The target is a W-HTH DNA-binding domain protein from unclassified Caudoviricetes.

Target sequence (possibly a single domain of the protein): MTAEDSVISQFIAHEGVELSIVELMSMTCMNRNMVSSSIARIMKGDKLNNLVRTGYGRYTFKPNDDTKIHETAVQRLHRMFNEADSIGLKEIAKELDVHENYVHELISKVRRRHGVKVQRKVIYEVIK

Starting binder sequence: GFEDFDFEDLTDEEEDDLHQLAHNMRKIANGEEPSMPVTAETIEYARESFPDRFLRILAEALAA

Predicted starting complex, target first:
Amino acid sequence: MTAEDSVISQFIAHEGVELSIVELMSMTCMNRNMVSSSIARIMKGDKLNNLVRTGYGRYTFKPNDDTKIHETAVQRLHRMFNEADSIGLKEIAKELDVHENYVHELISKVRRRHGVKVQRKVIYEVIK
Amino acid sequence: GFEDFDFEDLTDEEEDDLHQLAHNMRKIANGEEPSMPVTAETIEYARESFPDRFLRILAEALAA
């Protein structure tokens, strides 16, 4: 049984119950990195229909609810770049719910992983 | 990398956890409504799992 299969089994056994990384570590006898990597692979591979991130390090398996699209901040930023010709740094930070400093790291990841070509422009706005 | 004081690789979800938690803690400190609940349990998760990385991220968020 793989690490991923162990985590899948716990979510299936606890359908509708919010489970934390810490709880999953205890339930599977795996360290944090093994649990978190397994969850990432499960979600990337869409191996559990409607496994939702419901909090910080907390996930809920709700196969019978309306399907929600799970997106990491990197994935959401990539989609935003595909949908718009230009986007402000503050708008990105608000949409991703992160500080602007982290947005620069996310932009770097999107450029590297997806080959998106993005140019930064500085605009001076006069305040009256 | 070796220049990185955090010796553990984070998944994209874990990166989101830390940065979004720190950002929402800043919102609470500024009297704003957080987008997701910030609880003692979530703070403890971040502190115990990523002590050096979370502290740095939180300090940056609160300083801005």

All structures and outcomes here are computed predictions, and none has been tested by experiment.

## Step 1: Gln20 to Asp

Gln20, in binder helix 1, hydrogen-bonds to target Arg53 and the Leu96 backbone and rests against Asp97. The predicted binding outlook for Asp is positive, and this becomes the running best.

The binder shifts, with Asp20 hydrogen-bonding to target Tyr102 and the Ala73 backbone, while binder Glu13 gains a salt bridge to target Arg53. The short carboxylate probably suits the hydrogen-bond donors in this new position.

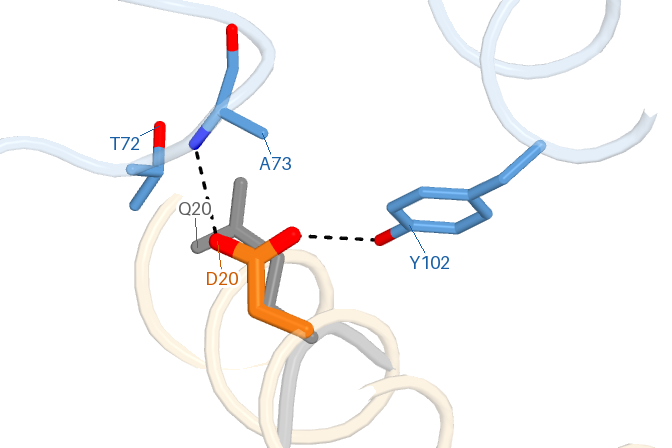
Gln20 to Asp, with the old binder overlaid on the new pose, the old side chain gray, the new one orange, and target Thr72, Ala73 and Tyr102 blue. Each close-up shows one of several predicted models, with close polar atoms joined by dashes; the discussion ignores those that don't recur across predictions.

## Step 2: Asp20 to Gln, Thr42 to Ile

Binder Asp20 bonds to target Ala73 and Tyr102, and Thr42, in binder helix 2, touches target Tyr56. Checked in silico, the pair looks like a large downgrade and is dropped.

The pose moves and Gln20 returns to the target's Leu96 backbone, while Ile42 stays on Tyr56. Losing the Asp20 bonds is the likelier cause, though neither swap is isolated.

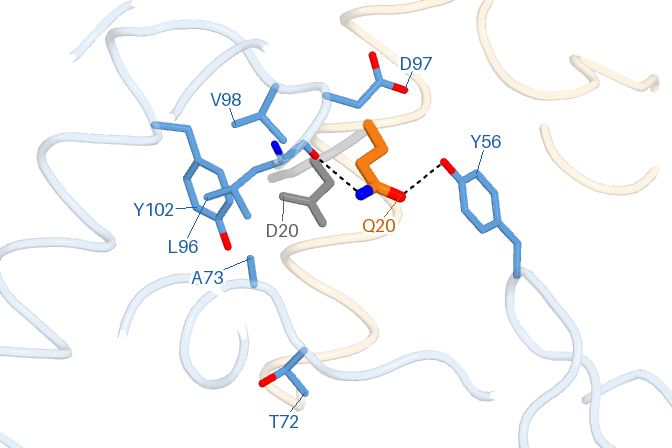
Asp20 to Gln, with target Ala73, Leu96 and Tyr102.

## Step 3: Glu15 to Lys, Glu48 to Gln

Neither Glu15 in binder helix 1 nor Glu48 in helix 2 holds a lasting target contact. Next to the running best, this variant is predicted to bind worse and is dropped.

Lys15 remains free, Gln48 grazes target Val22 and Arg32, and binder His19 gains a hydrogen bond to target Lys109. These contacts do not explain the decline.

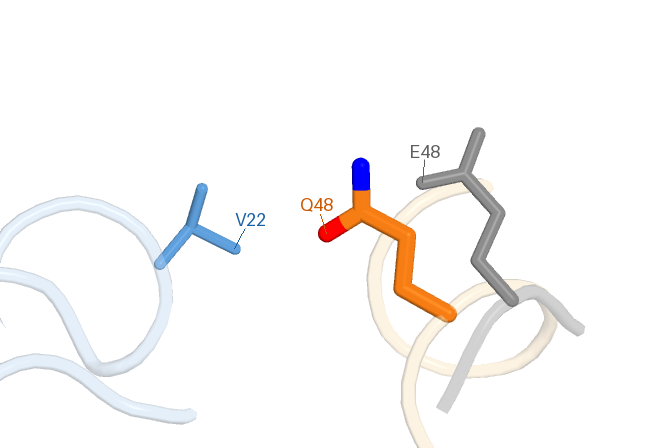
Glu48 to Gln, with target Val22.

## Step 4: Asp9 to Gln, Ser35 to Ile

Binder loop residues Asp9 and Ser35 lie against target Asn33 and Asp97, respectively. The predicted binding outlook is strongly negative, so neither swap is kept.

Gln9 now hydrogen-bonds to target Arg41, and Ile35 reaches target His99 and Tyr102. In the shifted pose, binder Glu13 loses its bonds to target Arg53 and Tyr59, which may outweigh the gains.

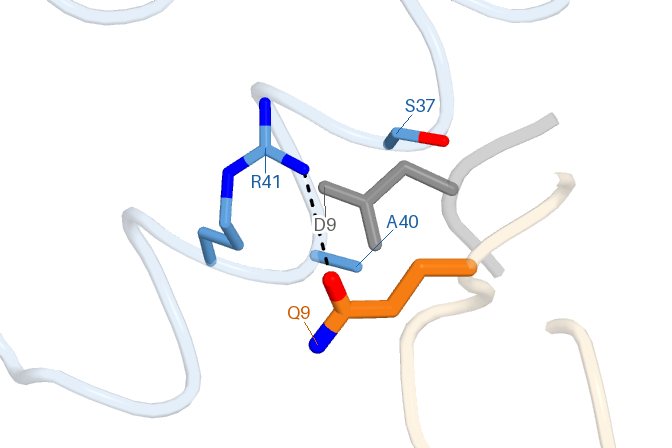
Asp9 to Gln, with the old binder overlaid on the new pose beside target Ser37, Ala40 and Arg41.

## Step 5: Asp20 to Glu, Thr42 to Ala

Binder Asp20 links target Ala73 and Tyr102, while binder Thr42 meets target Tyr56. In silico, these swaps look like a major downgrade and are discarded.

Glu20 keeps the Ala73 bond but loses Tyr102, and Ala42 still touches Tyr56. Binder Glu13 also parts from target Arg53 and Tyr59. The longer acid may fit poorly despite its matching charge, although Ala42 could contribute.

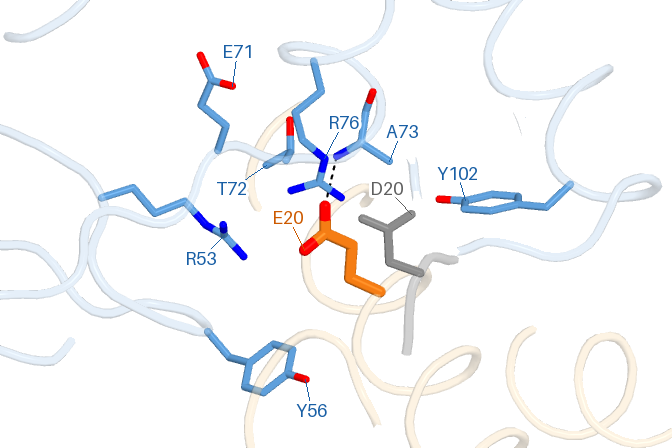
Asp20 to Glu, with target Thr72, Ala73 and Tyr102.

## Step 6: His23 to Tyr, Glu32 to Val

His23, in binder helix 1, nestles against target Val98, His99 and Tyr102 and bonds to the His99 backbone. Binder loop residue Glu32 also hydrogen-bonds to His99. Against the running best, modelled binding is worse, and the pair is dropped.

Tyr23 preserves the backbone bond but not the packing against His99, and Val32 leaves the target. A looser hold on His99, from either swap, is a plausible cause.

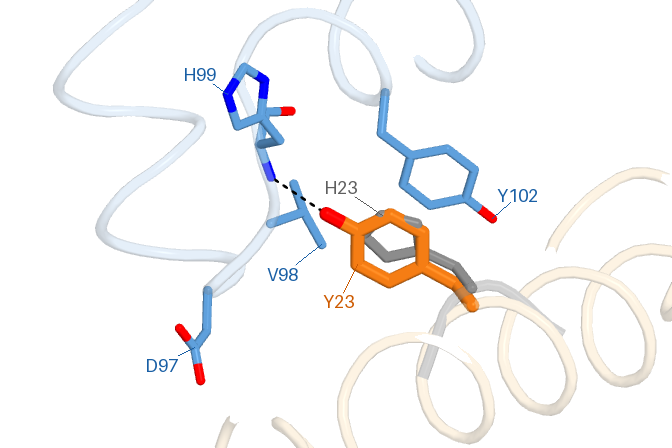
His23 to Tyr, with target Val98, His99 and Tyr102.

## Step 7: Glu15 to Lys

Binder Glu15, which has no stable target partner, now changes alone. The computed binding outlook is negative, so Glu stays.

As in step 3, Lys15 finds no partner and binder His19 bonds to target Lys109. This swap is therefore costly by itself, perhaps because it weakens long-range attraction to the target's basic residues.

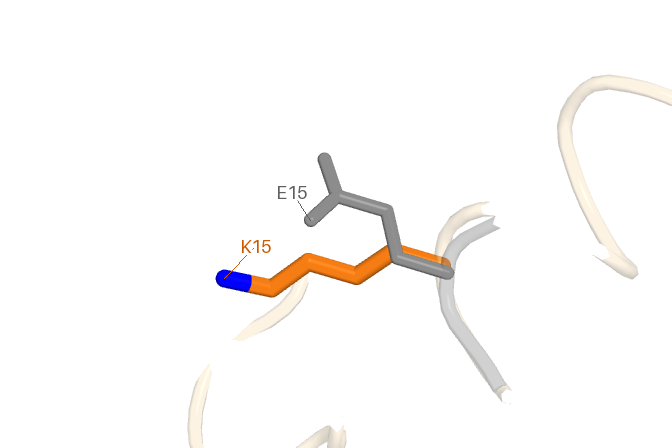
Glu15 to Lys, with no target residue near enough to draw.

## Step 8: His23 to Arg

The binder's His23 ring sits among target Val98, His99 and Tyr102. Checked computationally, Arg looks like a large downgrade and is not kept.

Arg23 touches only Tyr102, and the His99 backbone bond disappears. Binder His19 and Asp20 also lose contacts with Tyr102. A compact ring seems to fit here better than a long, charged chain.

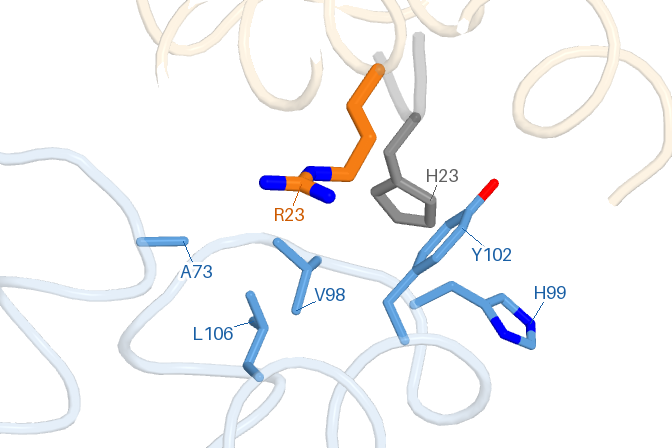
His23 to Arg, with target Val98, His99 and Tyr102.

## Step 9: Glu41 to Asp

Glu41, in binder helix 2, forms a salt bridge with target Arg58. Next to the running best, the Asp variant is expected to bind worse, so Glu remains.

Asp41 makes no lasting target contact. The charge is the same, but the shorter side chain probably cannot reach Arg58.

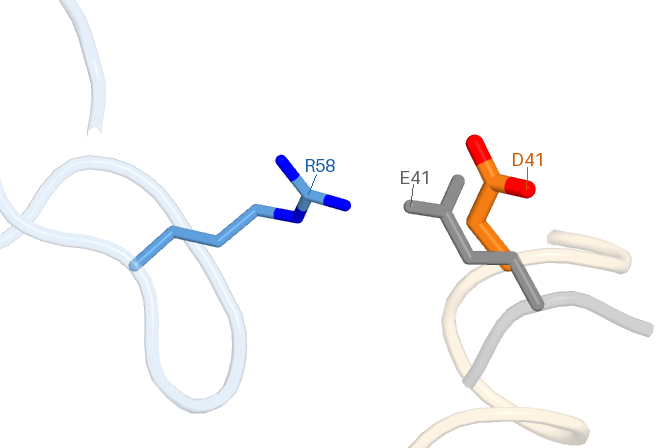
Glu41 to Asp, with target Arg58.

## Step 10: Glu13 to Ile

Glu13, in binder helix 1, makes a salt bridge to target Arg53 and a hydrogen bond to Tyr59. The predicted binding outlook is strongly negative, and the swap is rejected.

Ile13 still leans on Arg53 but can make neither polar interaction. With no other contacts changing, the carboxylate appears to be what matters.

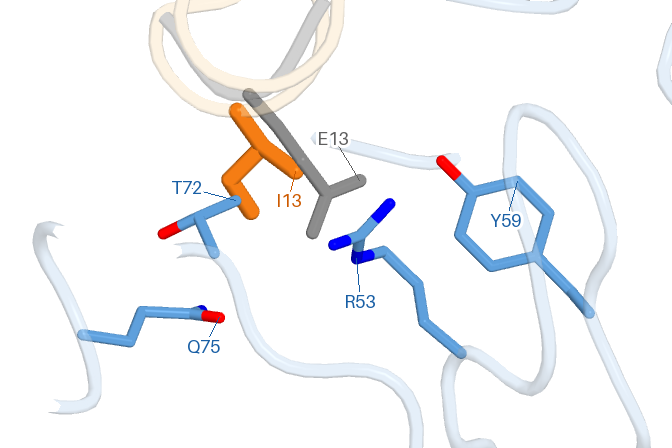
Glu13 to Ile, with target Arg53 and Tyr59.

## Step 11: Glu32 to Val, Thr42 to Glu

Binder Glu32 bonds to target His99, and binder Thr42 rests on target Tyr56. In silico, the combination looks like a steep downgrade and is dropped.

Val32 again loses His99, as does binder Lys27, while Glu42 stays against Tyr56. Both the weakened His99 patch and a charge placed against an aromatic ring could contribute.

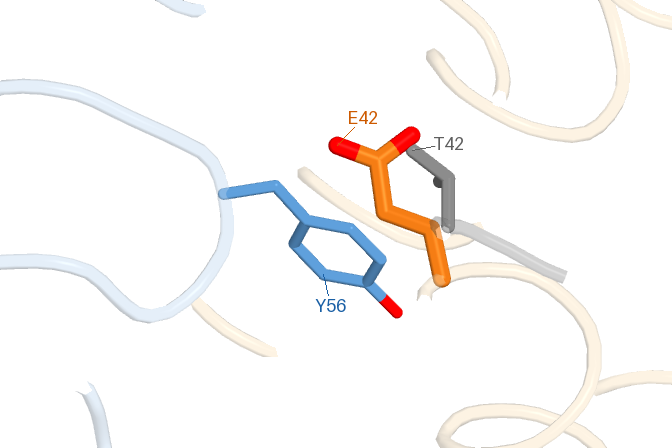
Thr42 to Glu, with target Tyr56.

## Step 12: Asp9 to Trp, Asp16 to Val

Binder Asp9 touches target Asn33. Asp16, in binder helix 1, lies against target Thr72 and Val74 and forms salt bridges with Lys109 and Arg113. Compared with the running best, predicted binding is far worse, and both swaps are discarded.

The binder cannot be placed reliably, so its new contacts are unknown. Removing the Asp16 charge is a plausible cause, but so is adding a bulky Trp.

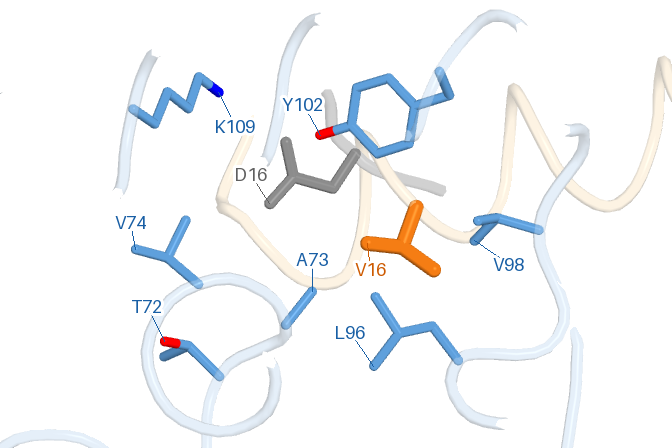
Asp16 to Val, with target Thr72, Val74 and Lys109.

## Step 13: Tyr45 to Lys

Tyr45, in binder helix 2, covers target Ile21 and Gly57. The modelled binding outlook is sharply negative, so Tyr stays.

The pose changes, leaving Lys45 against target Arg58. Lost aromatic packing and repulsion between positive charges probably act together.

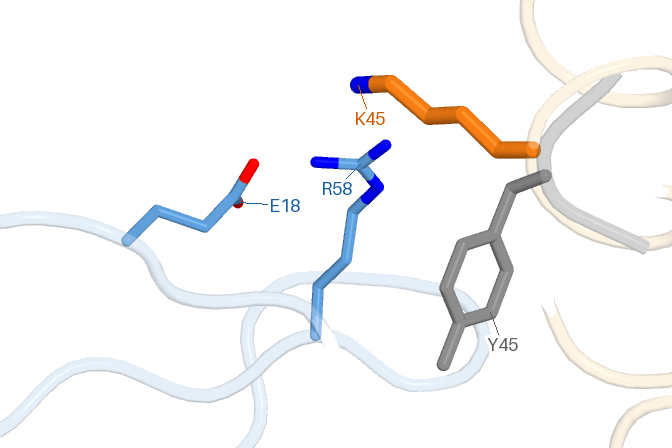
Tyr45 to Lys, with the old binder overlaid on the new pose beside target Glu18 and Arg58.

## Step 14: Met36 to Glu, Thr42 to Ile

Binder loop residue Met36 touches target Tyr56 and His70, and binder Thr42 also meets Tyr56. Checked in silico, the pair looks like an upgrade, and both swaps join Asp20 in the running best.

Both new residues rest against Tyr56, and Glu36 adds a hydrogen bond to it. An acid may suit the tyrosine's hydroxyl and Ile its ring, but their effects cannot be separated. Since Ile42 is tolerated here, the loss in step 2 more likely comes from Gln20.

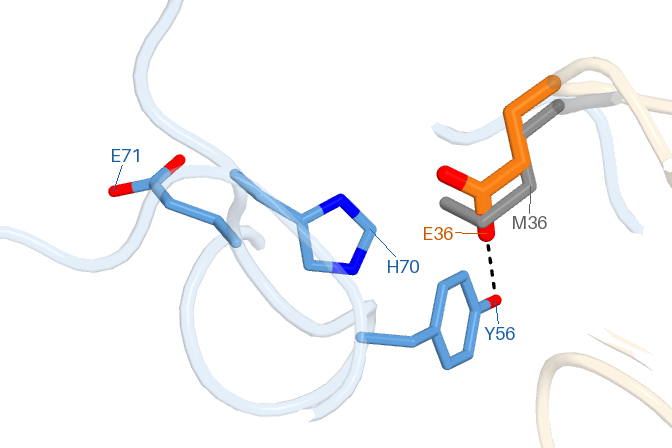
Met36 to Glu, with target Tyr56, His70 and Glu71.

## Step 15: Asp17 to Ser, Glu32 to Arg

Asp17, in binder helix 1, forms a salt bridge with target Arg53 and touches Tyr56. Binder Glu32 bonds to target His99. Next to the running best, this variant is predicted to bind worse and is dropped.

Ser17 offers Arg53 only a neutral hydrogen bond, and Arg32 leaves His99 to skim target Asp97. Binder Glu36 also loses its bond to Tyr56. Either missing acid could explain the decline.

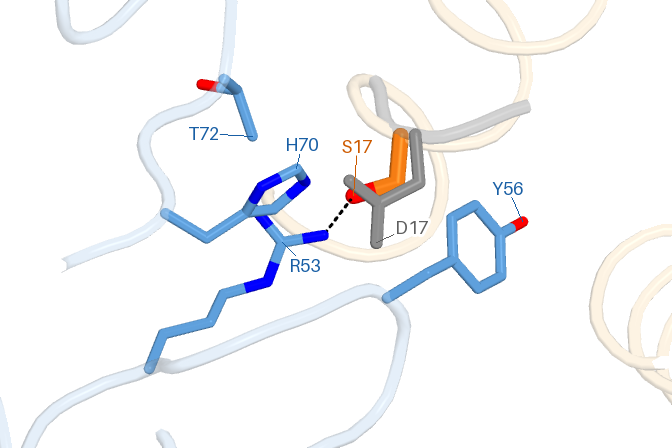
Asp17 to Ser, with target Arg53 and Tyr56.

## Step 16: Asp16 to His

Binder Asp16 pairs with the positive charges of target Lys109 and Arg113. The predicted binding outlook for His is strongly negative, and Asp is retained.

His16 hydrogen-bonds to target Tyr102 instead, and the binder moves, bringing its Glu15 near the like charge of target Glu105. Together with step 12, this suggests that position 16 needs an acid.

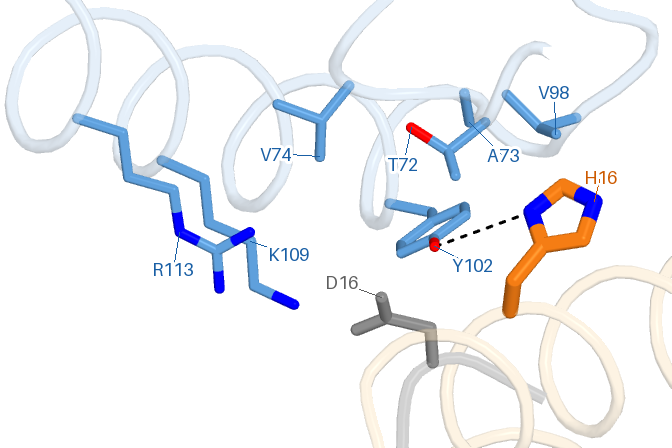
Asp16 to His, with target Tyr102, Lys109 and Arg113.

## Step 17: Glu33 to Met

Binder loop residue Glu33 only brushes target Asp97. In silico, the swap looks like a wash, and the running best is unchanged.

Met33 makes the same glancing contact, so this position probably contributes little.

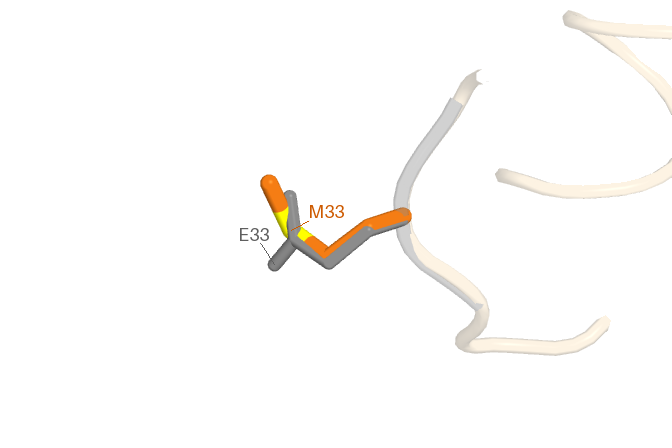
Glu33 to Met, with no target residue near enough to draw.

## The final design

The overall best carries Gln20 to Asp, Met36 to Glu and Thr42 to Ile. It is predicted to bind far better than the starting design, with a confidently modelled interface.

Final binder sequence: GFEDFDFEDLTDEEEDDLHDLAHNMRKIANGEEPSEPVTAEIIEYARESFPDRFLRILAEALAA

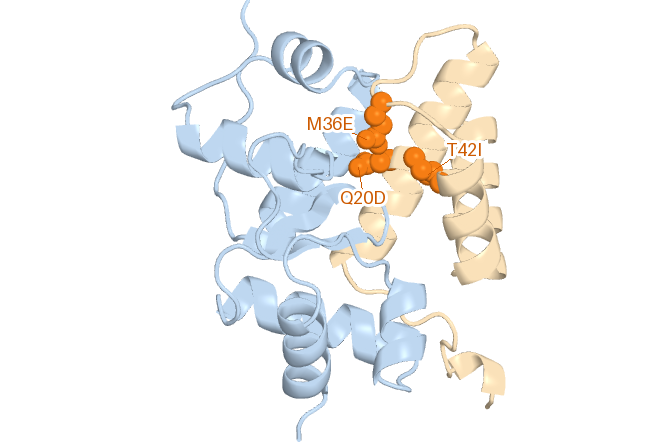
The final complex, with the target pale blue, the binder pale orange and side chains that differ from the start as orange spheres.

## What this target wants

The predictions favor an acidic face on binder helix 1: Glu13 and Asp17 for target Arg53, Asp16 for target Lys109 and Arg113, and Asp12 also for Arg113. Further along, they favor a short Asp at binder position 20 for target Tyr102 and the Ala73 backbone, and a compact His at 23 against target Val98, His99 and Tyr102.

Elsewhere on the binder, they favor Glu32 beside target His99, Glu36 with Ile42 around target Tyr56, the reach of Glu41 toward target Arg58, and aromatic Tyr45 over target Tyr56 and Gly57. The evidence for positions 17, 32, 36 and 42 comes only from paired swaps.

The predictions argue against removing the interface acids, lengthening Asp20, shortening Glu41, or placing a positive side chain at binder positions 15, 23 or 45.